Researcher: A phenylalanine sits on a helix at this site, among aliphatic side chains and several glutamates. The target is a PIN domain-containing protein from Bacillota: MRKKKRSLLILDANVLIDFCVTDISLLSLICNYVGQIYLPTPIFNEVSEINEDYCNESGIKLVEPELEQVALAVKEELSSLSFEDKLCLIMAKQNGWTCVTNDKPLRQKCEAEGVPLIWGVELICILVESGGLPAREARDVIIEIQNSNPKYITGAIVTRAFKRLGIKS

The starting minibinder is: MTKKELKKLFKPGSKEGKQFAVFLAKEHDKNKKKSGLTFEEFLDEVPGEIANTPEFKKMKKRFLKILKK

Predicted complex (target, then binder):
């Protein structure tokens, strides 16, 4: 198996906020070392921690959903997912993007529909492996994310990430 | 809302039309647990001044066509 091209990523709002609050440079480093981050405008409009200038400086590409994508999102009105989470799923599926999310319901739908997905902390591991962040700094970043989101970022997730990076616990 | 403003909102492929579709979808999502309405049923609740315009009828037809796929 061989290395594929740079990743094409879509982050849900919670992962986006986690990274911005922890270290605002993380998204820029990901864009430079890992791949392109796409951000649907309905999600961008819900996240007060960022603005358009931040997206431009970081390399985040704002994308407006097409009418078809909006229509598909409302088609699943019985789903437990929010409209924004449905957009993440639909846009990732149609464009071949990897969905970055910690939300269990969204992860389950991604798995069911064959949409590639990773945990937010896993994206930090990928950033380290791509040479964009030293492992020592990633340890501190991962711990800080867990401390602010212990409900979503379990000890098992952190342990797996540290093992992946060869970090002593 | 004027006829001109409505025509601009529903121009195919327009930024304004996409934003209006997002607005309607968000309004439906915000209220769907309380209302129990499908999105199609939600569109039937739009006030007659807007619902009876040819522009809105065209947009609704496009949405429903996509939903049937």
């Amino acid at each position: 198996m061989r290395k594929k091209k740079r990743s094409l990523l879509i982050l849900d709002a919670n992962v986006l906020i986690d990274f911005c609050v922890t270290d605002i440079s993380l998204l820029s480093l990901i864009c430079n070392y890992v791949g392109q981050i796409y951000l649907p405008t309905p999600i961008f409009n819900e996240v007060s921690e960022i603005n358009e200038d931040y997206c431009n400086e970081s390399g985040i590409k704002l994308v407006e959903p097409e009418l078809e994508q909006v229509a598909l999102a409302v088609k699943e009105e019985l789903s437990s997912l929010s409209f924004e989470d449905k957009l993440c799923l639909i846009m990732a599926k149609q464009n071949g993007w990897t969905c970055v999310t910690n939300d269990k319901p969204l992860r389950q739908k991604c798995e069911a529909e064959g949409v590639p997905l990773i945990w937010g902390v896993e994206l930090i591991c990928i950033l380290v492996e791509s040479g964009g962040l030293p492992a020592r700094e990633a340890r501190d970043v991962i711990i800080e994310i867990q401390n602010s989101n212990p409900k979503y970022i379990t000890g098992a997730i952190v342990t797996r990430a540290f093992k992946r990076l060869g970090i002593k616990s | 809302m004027t006829k001109k403003e409505l025509k601009k909102l529903f121009k195919p492929g327009s930024k304004e039309g996409k934003q209006f579709a997002v607005f309607l979808a968000k309004e439906h999502d915000k209220n769907k647990k309380k209302s129990g309405l499908t999105f199609e049923e939600f569109l039937d609740e739009v006030p007659g001044e807007i619902a009876n315009t040819p522009e809105f009828k065209k947009m609704k037809k496009r949405f429903l066509k996509i939903l049937k796929k």

Modeller: Every structure and binding outcome here is computed, not measured. The binder's second helix lies across the target's Phe83 and Pro42, while its fifth covers the target's Leu67, Val70 and Ala71.

Researcher: Each trial alters the best design so far, and the substitutions are all in the binder. Does lysine 32 to serine, with phenylalanine 39 to aspartate, disrupt association?

Modeller: Yes, predicted association is severely disrupted, with no reliable pose. Lys32 sits near the target's like-charged Lys86, so removing it looks harmless. Trading Phe39, which rests on the target's Val74, for a charge is the likelier cost, though the two aren't separated.

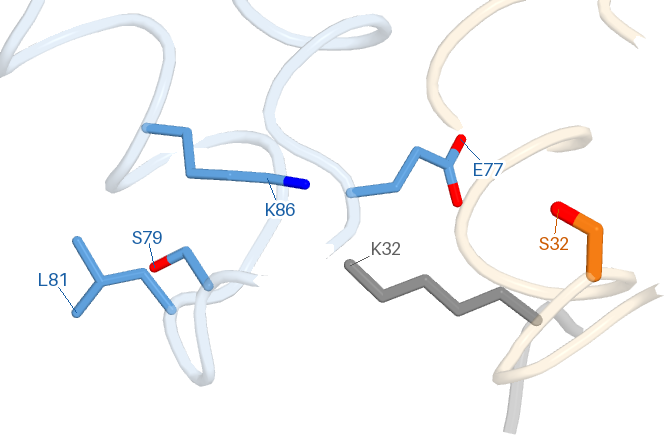
Lysine 32 to serine near the target's Leu81 and Lys86, with the old side chain gray, the new one orange and target residues blue. Only one of the repeated predictions is pictured each time, with dashes for its possible hydrogen bonds; the text follows the consensus of the predictions, so the two can differ.

Researcher: What follows from alanine 25 to tyrosine with leucine 67 to glutamate?

Modeller: Decline, as predicted, and the placement becomes uncertain. Tyrosine may crowd the target's Phe83, which Ala25 touches. Glutamate puts a charge where the binder's Leu67 meets the target's nonpolar Ala71 and Val74.

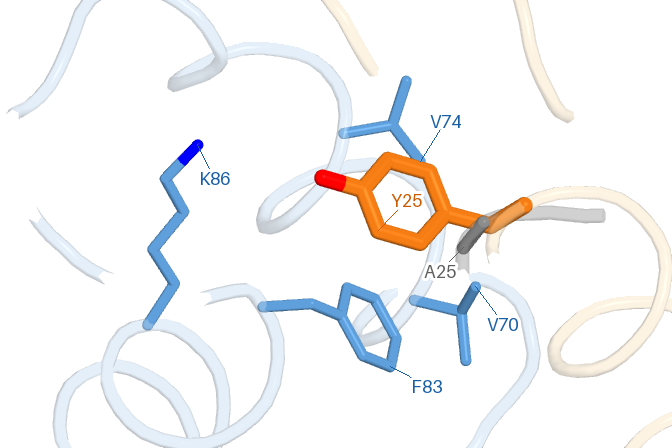
Alanine 25 to tyrosine, with the target's Val74 and Phe83.

Researcher: What is the expected affinity change for alanine 25 to valine with phenylalanine 39 to alanine?

Modeller: An expected decrease, again without a dependable pose. Valine adds branched bulk beside the target's Phe83, while alanine removes the ring covering its Val74. Either could be responsible.

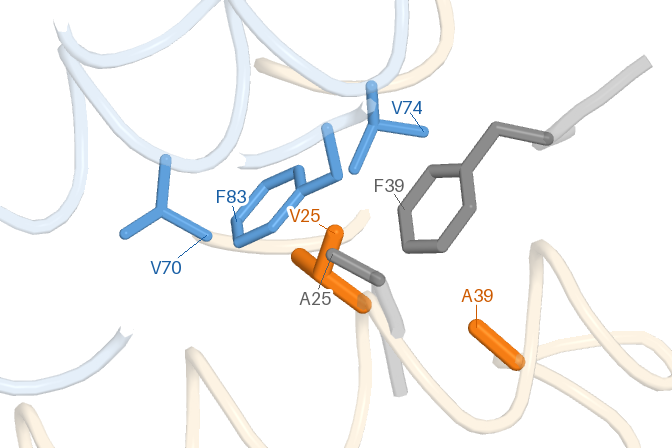
Alanine 25 to valine and phenylalanine 39 to alanine, with the target's Val70, Val74 and Phe83.

Researcher: Rate lysine 26 to arginine as positive, negative or null for affinity.

Modeller: Null, most likely, in the prediction, so lysine stays. Arginine keeps the salt bridges to the target's Glu46 and Glu84 and the hydrogen bond to its Pro42 backbone, while leaning on Glu46 instead of Phe83. Either positive side chain seems to suit this acidic patch.

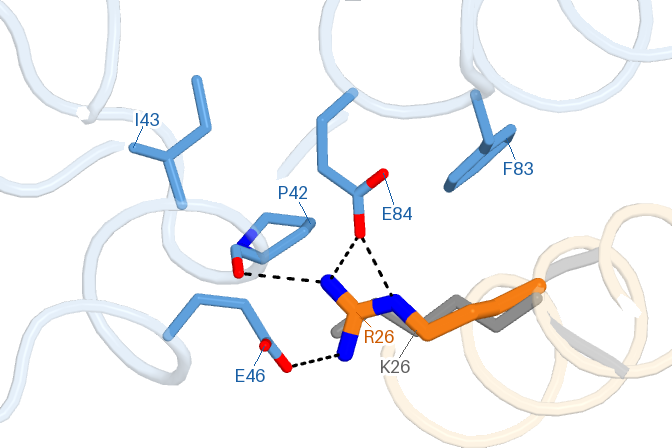
Lysine 26 to arginine among the target's Pro42, Glu46, Phe83 and Glu84.

Researcher: How's binding affected by lysine 18 to phenylalanine with phenylalanine 39 to leucine?

Modeller: Negatively, the prediction says, with no settled pose. Lys18 lies along the target's Glu64 and pairs with its Glu66, a salt bridge phenylalanine cannot make. Leucine may also cover the target's Val74 less well.

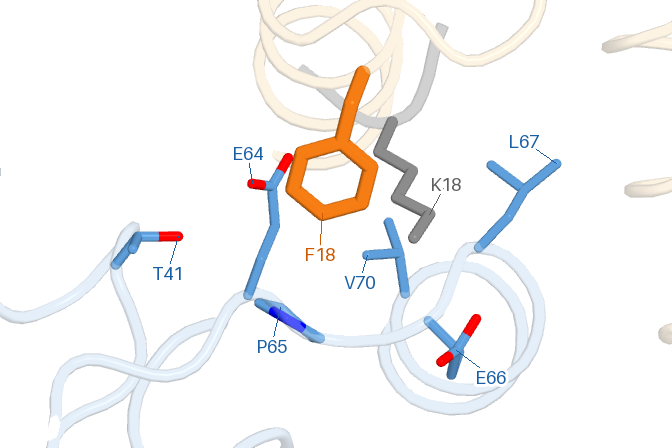
Lysine 18 to phenylalanine beside the target's Glu64, Pro65 and Glu66.

Researcher: Consider valine 22 to alanine with histidine 28 to asparagine. Does that raise, lower or preserve binding?

Modeller: It lowers predicted binding and leaves the pose unclear. His28 has no consistent target contact, whereas Val22 touches the target's Pro42 and Phe83. I suspect lost nonpolar packing there, but His28 could matter to the fold.

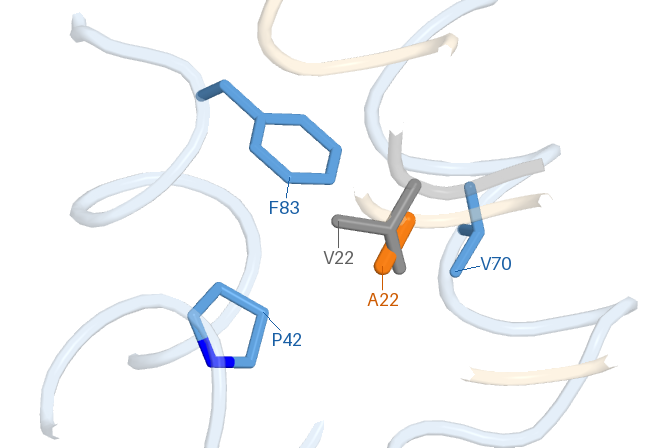
Valine 22 to alanine, with the target's Pro42, Val70 and Phe83.

Researcher: Does valine 22 to phenylalanine disrupt association?

Modeller: No, predicted association is promoted, making this the best design so far. The ring keeps the target's Pro42 and Phe83 and also reaches its Val70, Glu84 and Leu87, apparently filling a largely hydrophobic pocket that valine leaves partly empty. The gain comes despite the binder's Asp29 losing a hydrogen bond to the Phe83 backbone.

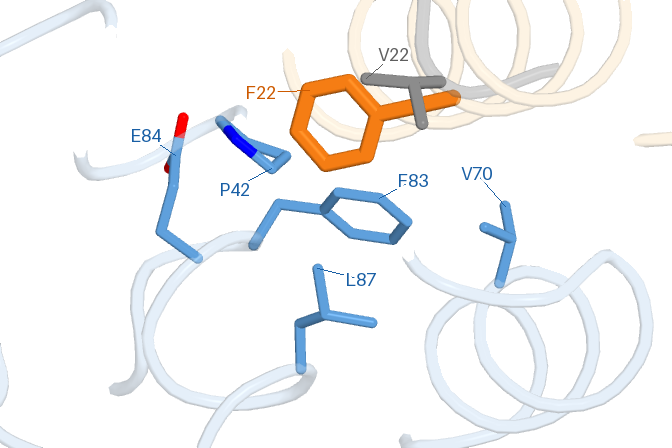
Valine 22 to phenylalanine among the target's Pro42, Val70, Phe83 and Leu87.

Researcher: A verdict on phenylalanine 22 to lysine with phenylalanine 39 to aspartate?

Modeller: Decline, a steep one in the prediction, and no trustworthy pose remains. Both rings give way to charges, which would be costly to bury in the target's Phe83 pocket or against its Val74.

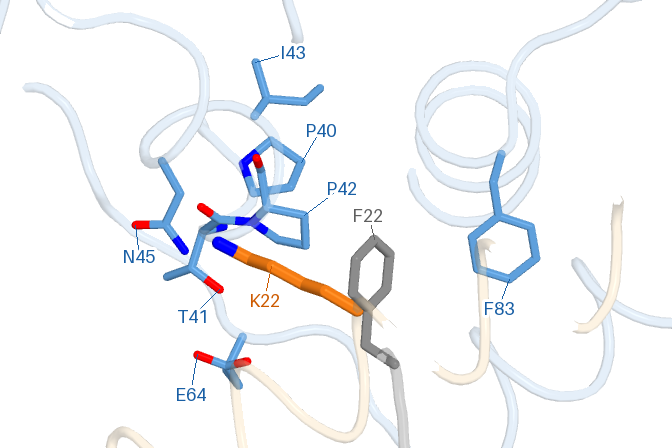
Phenylalanine 22 to lysine, laid onto the earlier design's pose, near the target's Pro42, Glu64 and Phe83.

Researcher: What affinity change is expected from alanine 25 to glycine with aspartate 29 to glutamate?

Modeller: A large predicted increase, and both substitutions carry forward. Ala25 presses on the target's Phe83, while glycine only grazes it and the nearby valines. Glu29, like the aspartate, lies against Phe83 and forms a salt bridge with the target's Lys86. Glycine might let the helix settle closer, or glutamate might reach more comfortably, but the contacts don't explain so large a gain.

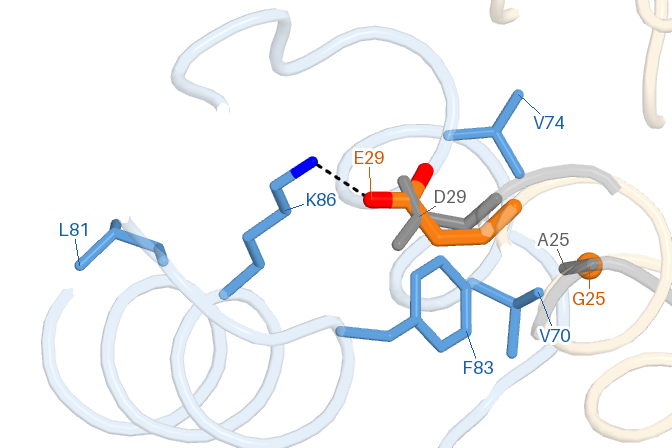
Aspartate 29 to glutamate and alanine 25 to glycine, with the target's Val74, Phe83 and Lys86.

Researcher: Is glutamate 29 to alanine positive, negative or null?

Modeller: Negative for predicted affinity, most likely. Alanine still touches the target's Phe83 but loses the salt bridge to its Lys86. This lone substitution suggests the charge pair is useful, so glutamate stays.

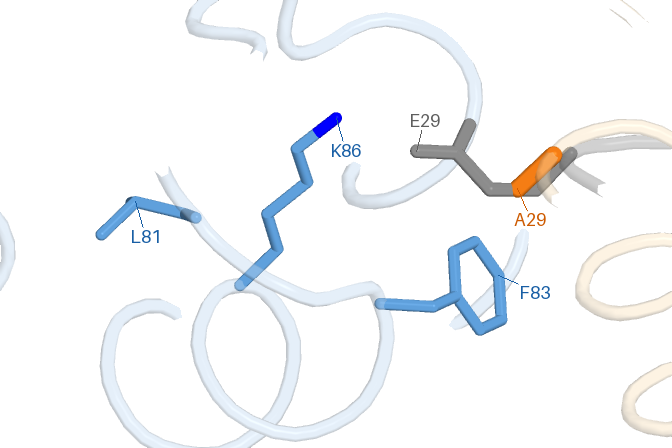
Glutamate 29 to alanine beside the target's Phe83 and Lys86.

Researcher: How's binding affected by lysine 69 to arginine?

Modeller: It isn't, really, as modelled, and lysine is kept. The binder's last residue retains its backbone hydrogen bond to the target's Lys75, and arginine adds a salt bridge to its Glu68. An exposed pair at a chain end may be worth little.

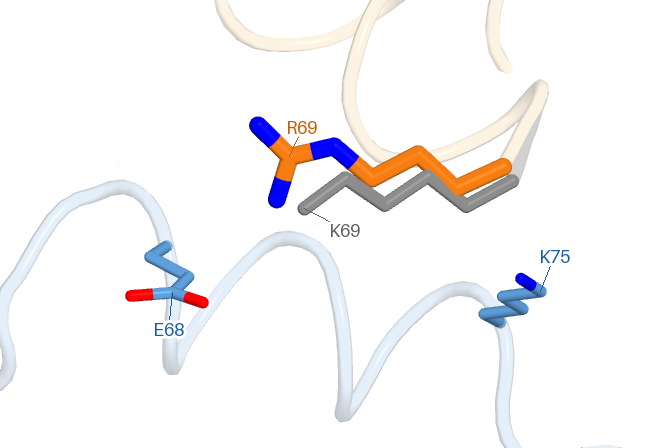
Lysine 69 to arginine, with the target's Glu68 and Lys75.

Researcher: Consider phenylalanine 22 to isoleucine with phenylalanine 39 to methionine. Is binding raised, lowered or preserved?

Modeller: Sharply lowered in the prediction, with no convincing pose. Both replacements are hydrophobic, so greasiness alone seems insufficient. Isoleucine may not span the target's pocket from Pro42 to Leu87, and flexible methionine may sit poorly on its Val74.

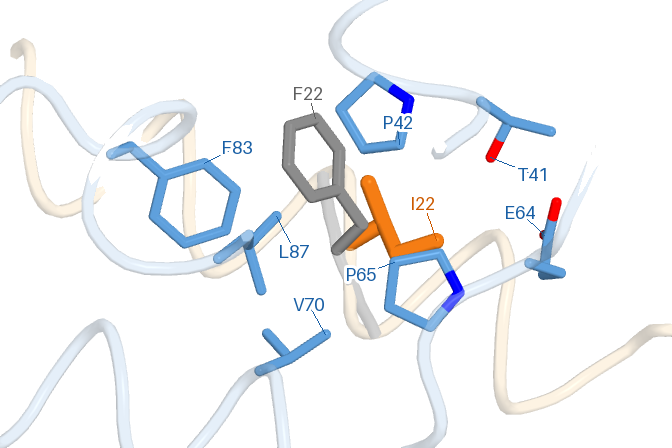
Phenylalanine 22 to isoleucine among the target's Pro42, Val70, Phe83 and Leu87.

Researcher: Does isoleucine 66 to valine disrupt association?

Modeller: No, modelled association is promoted, and valine joins the best design so far. Both side chains touch the target's Glu68, Ala71 and Leu72, so the contacts don't explain it. Perhaps the shorter one fits more easily against that helix.

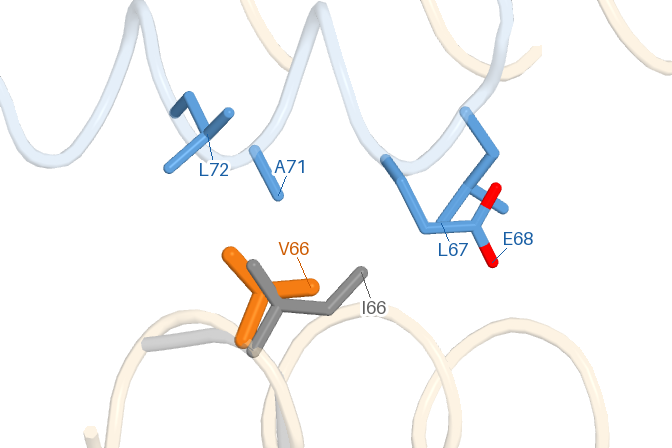
Isoleucine 66 to valine against the target's Glu68, Ala71 and Leu72.

Researcher: Phenylalanine 63 to valine with valine 66 to glutamine?

Modeller: Decline, predicted to be large. Phe63 covers the target's Leu67, Val70 and Ala71, but valine reaches only Leu67. Polar Gln66 loses the target's Leu72, and the binder's Phe22 slips off Val70. Together they probably leave this nonpolar face poorly covered.

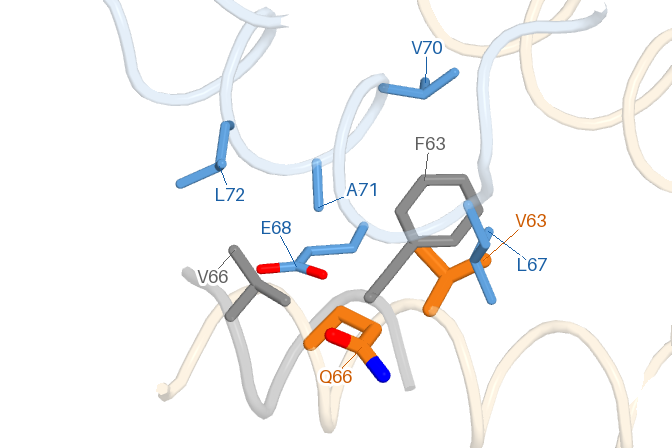
Valine 66 to glutamine and phenylalanine 63 to valine, with the target's Leu67, Val70, Ala71 and Leu72.

Researcher: What is the expected change for alanine 21 to methionine with phenylalanine 22 to leucine?

Modeller: A large decrease in predicted affinity, with the placement unresolved. Ala21 sits against the target's Leu67, where methionine may not fit, and leucine lacks the broad ring that fills the pocket by its Phe83. The blame can't be divided.

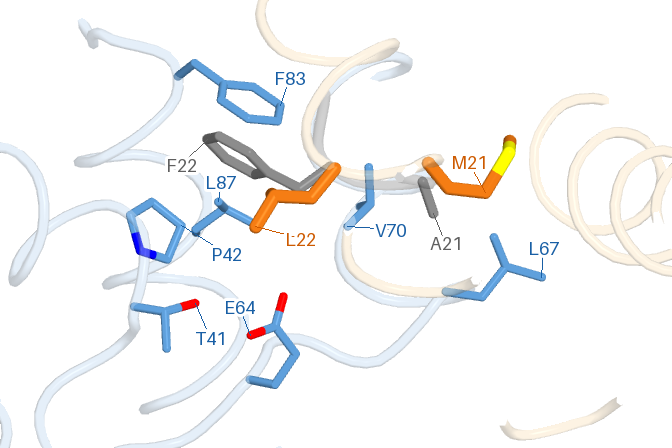
Phenylalanine 22 to leucine and alanine 21 to methionine, with the target's Pro42, Leu67, Val70 and Phe83.

Researcher: How would you rate lysine 18 to isoleucine with glutamate 29 to isoleucine?

Modeller: Negative, most likely, for predicted binding. Ile18 spreads along the target from Glu64 to Leu67, and Ile29 touches its Val74 and Phe83, but the salt bridges to its Glu66 and Lys86 vanish. The binder's Phe22 also leaves Val70. Extra nonpolar contact apparently doesn't compensate.

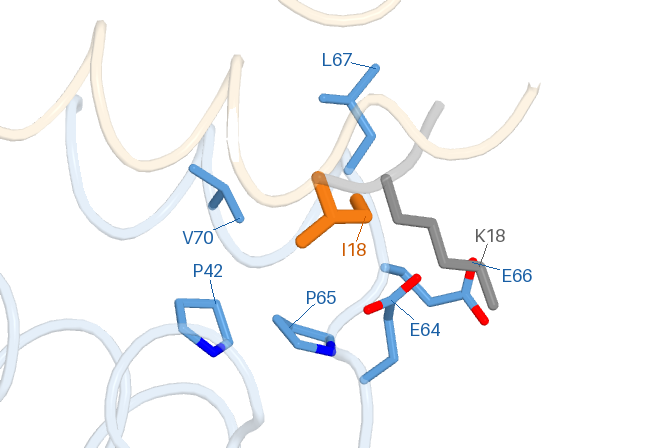
Lysine 18 to isoleucine beside the target's Glu64, Pro65, Glu66 and Leu67.

Researcher: Which design comes out best overall?

Modeller: The one carrying Phe22, Gly25, Glu29 and Val66, predicted to bind far better than the start and with a confidently modelled interface: MTKKELKKLFKPGSKEGKQFAFFLGKEHEKNKKKSGLTFEEFLDEVPGEIANTPEFKKMKKRFLKVLKK

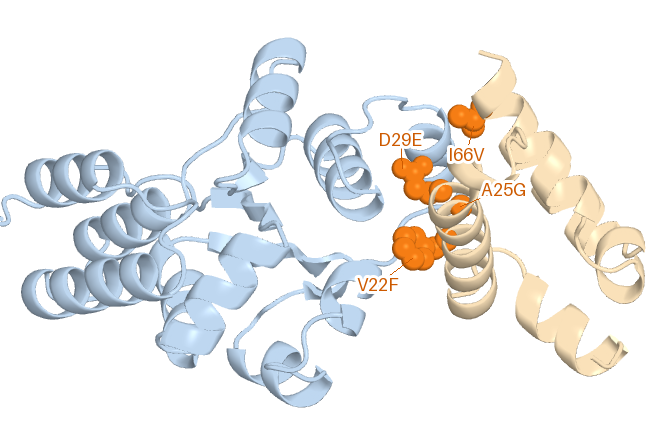
The final complex, with the target pale blue, the binder pale orange and side chains that differ from the start as orange spheres.

Researcher: So what does this target want from a binder?

Modeller: The predictions favor a hydrophobic center with matched charges around it. Binder position 22 wants phenylalanine, in the pocket formed by the target's Pro42, Val70, Phe83 and Leu87. They favor compact valine at 66 and, on evidence from paired substitutions only, rings at 39 and 63 over the target's Val74 and Ala71, small residues at 21 and 25, and leucine at 67.

At the rim, they favor binder Glu29 facing the target's Lys86, lysine or arginine at 26 facing its Glu84, and probably Lys18 facing its Glu66. They argue against putting charges on the nonpolar face, shrinking the rings, crowding the small positions or trading those salt bridges for hydrophobic contact.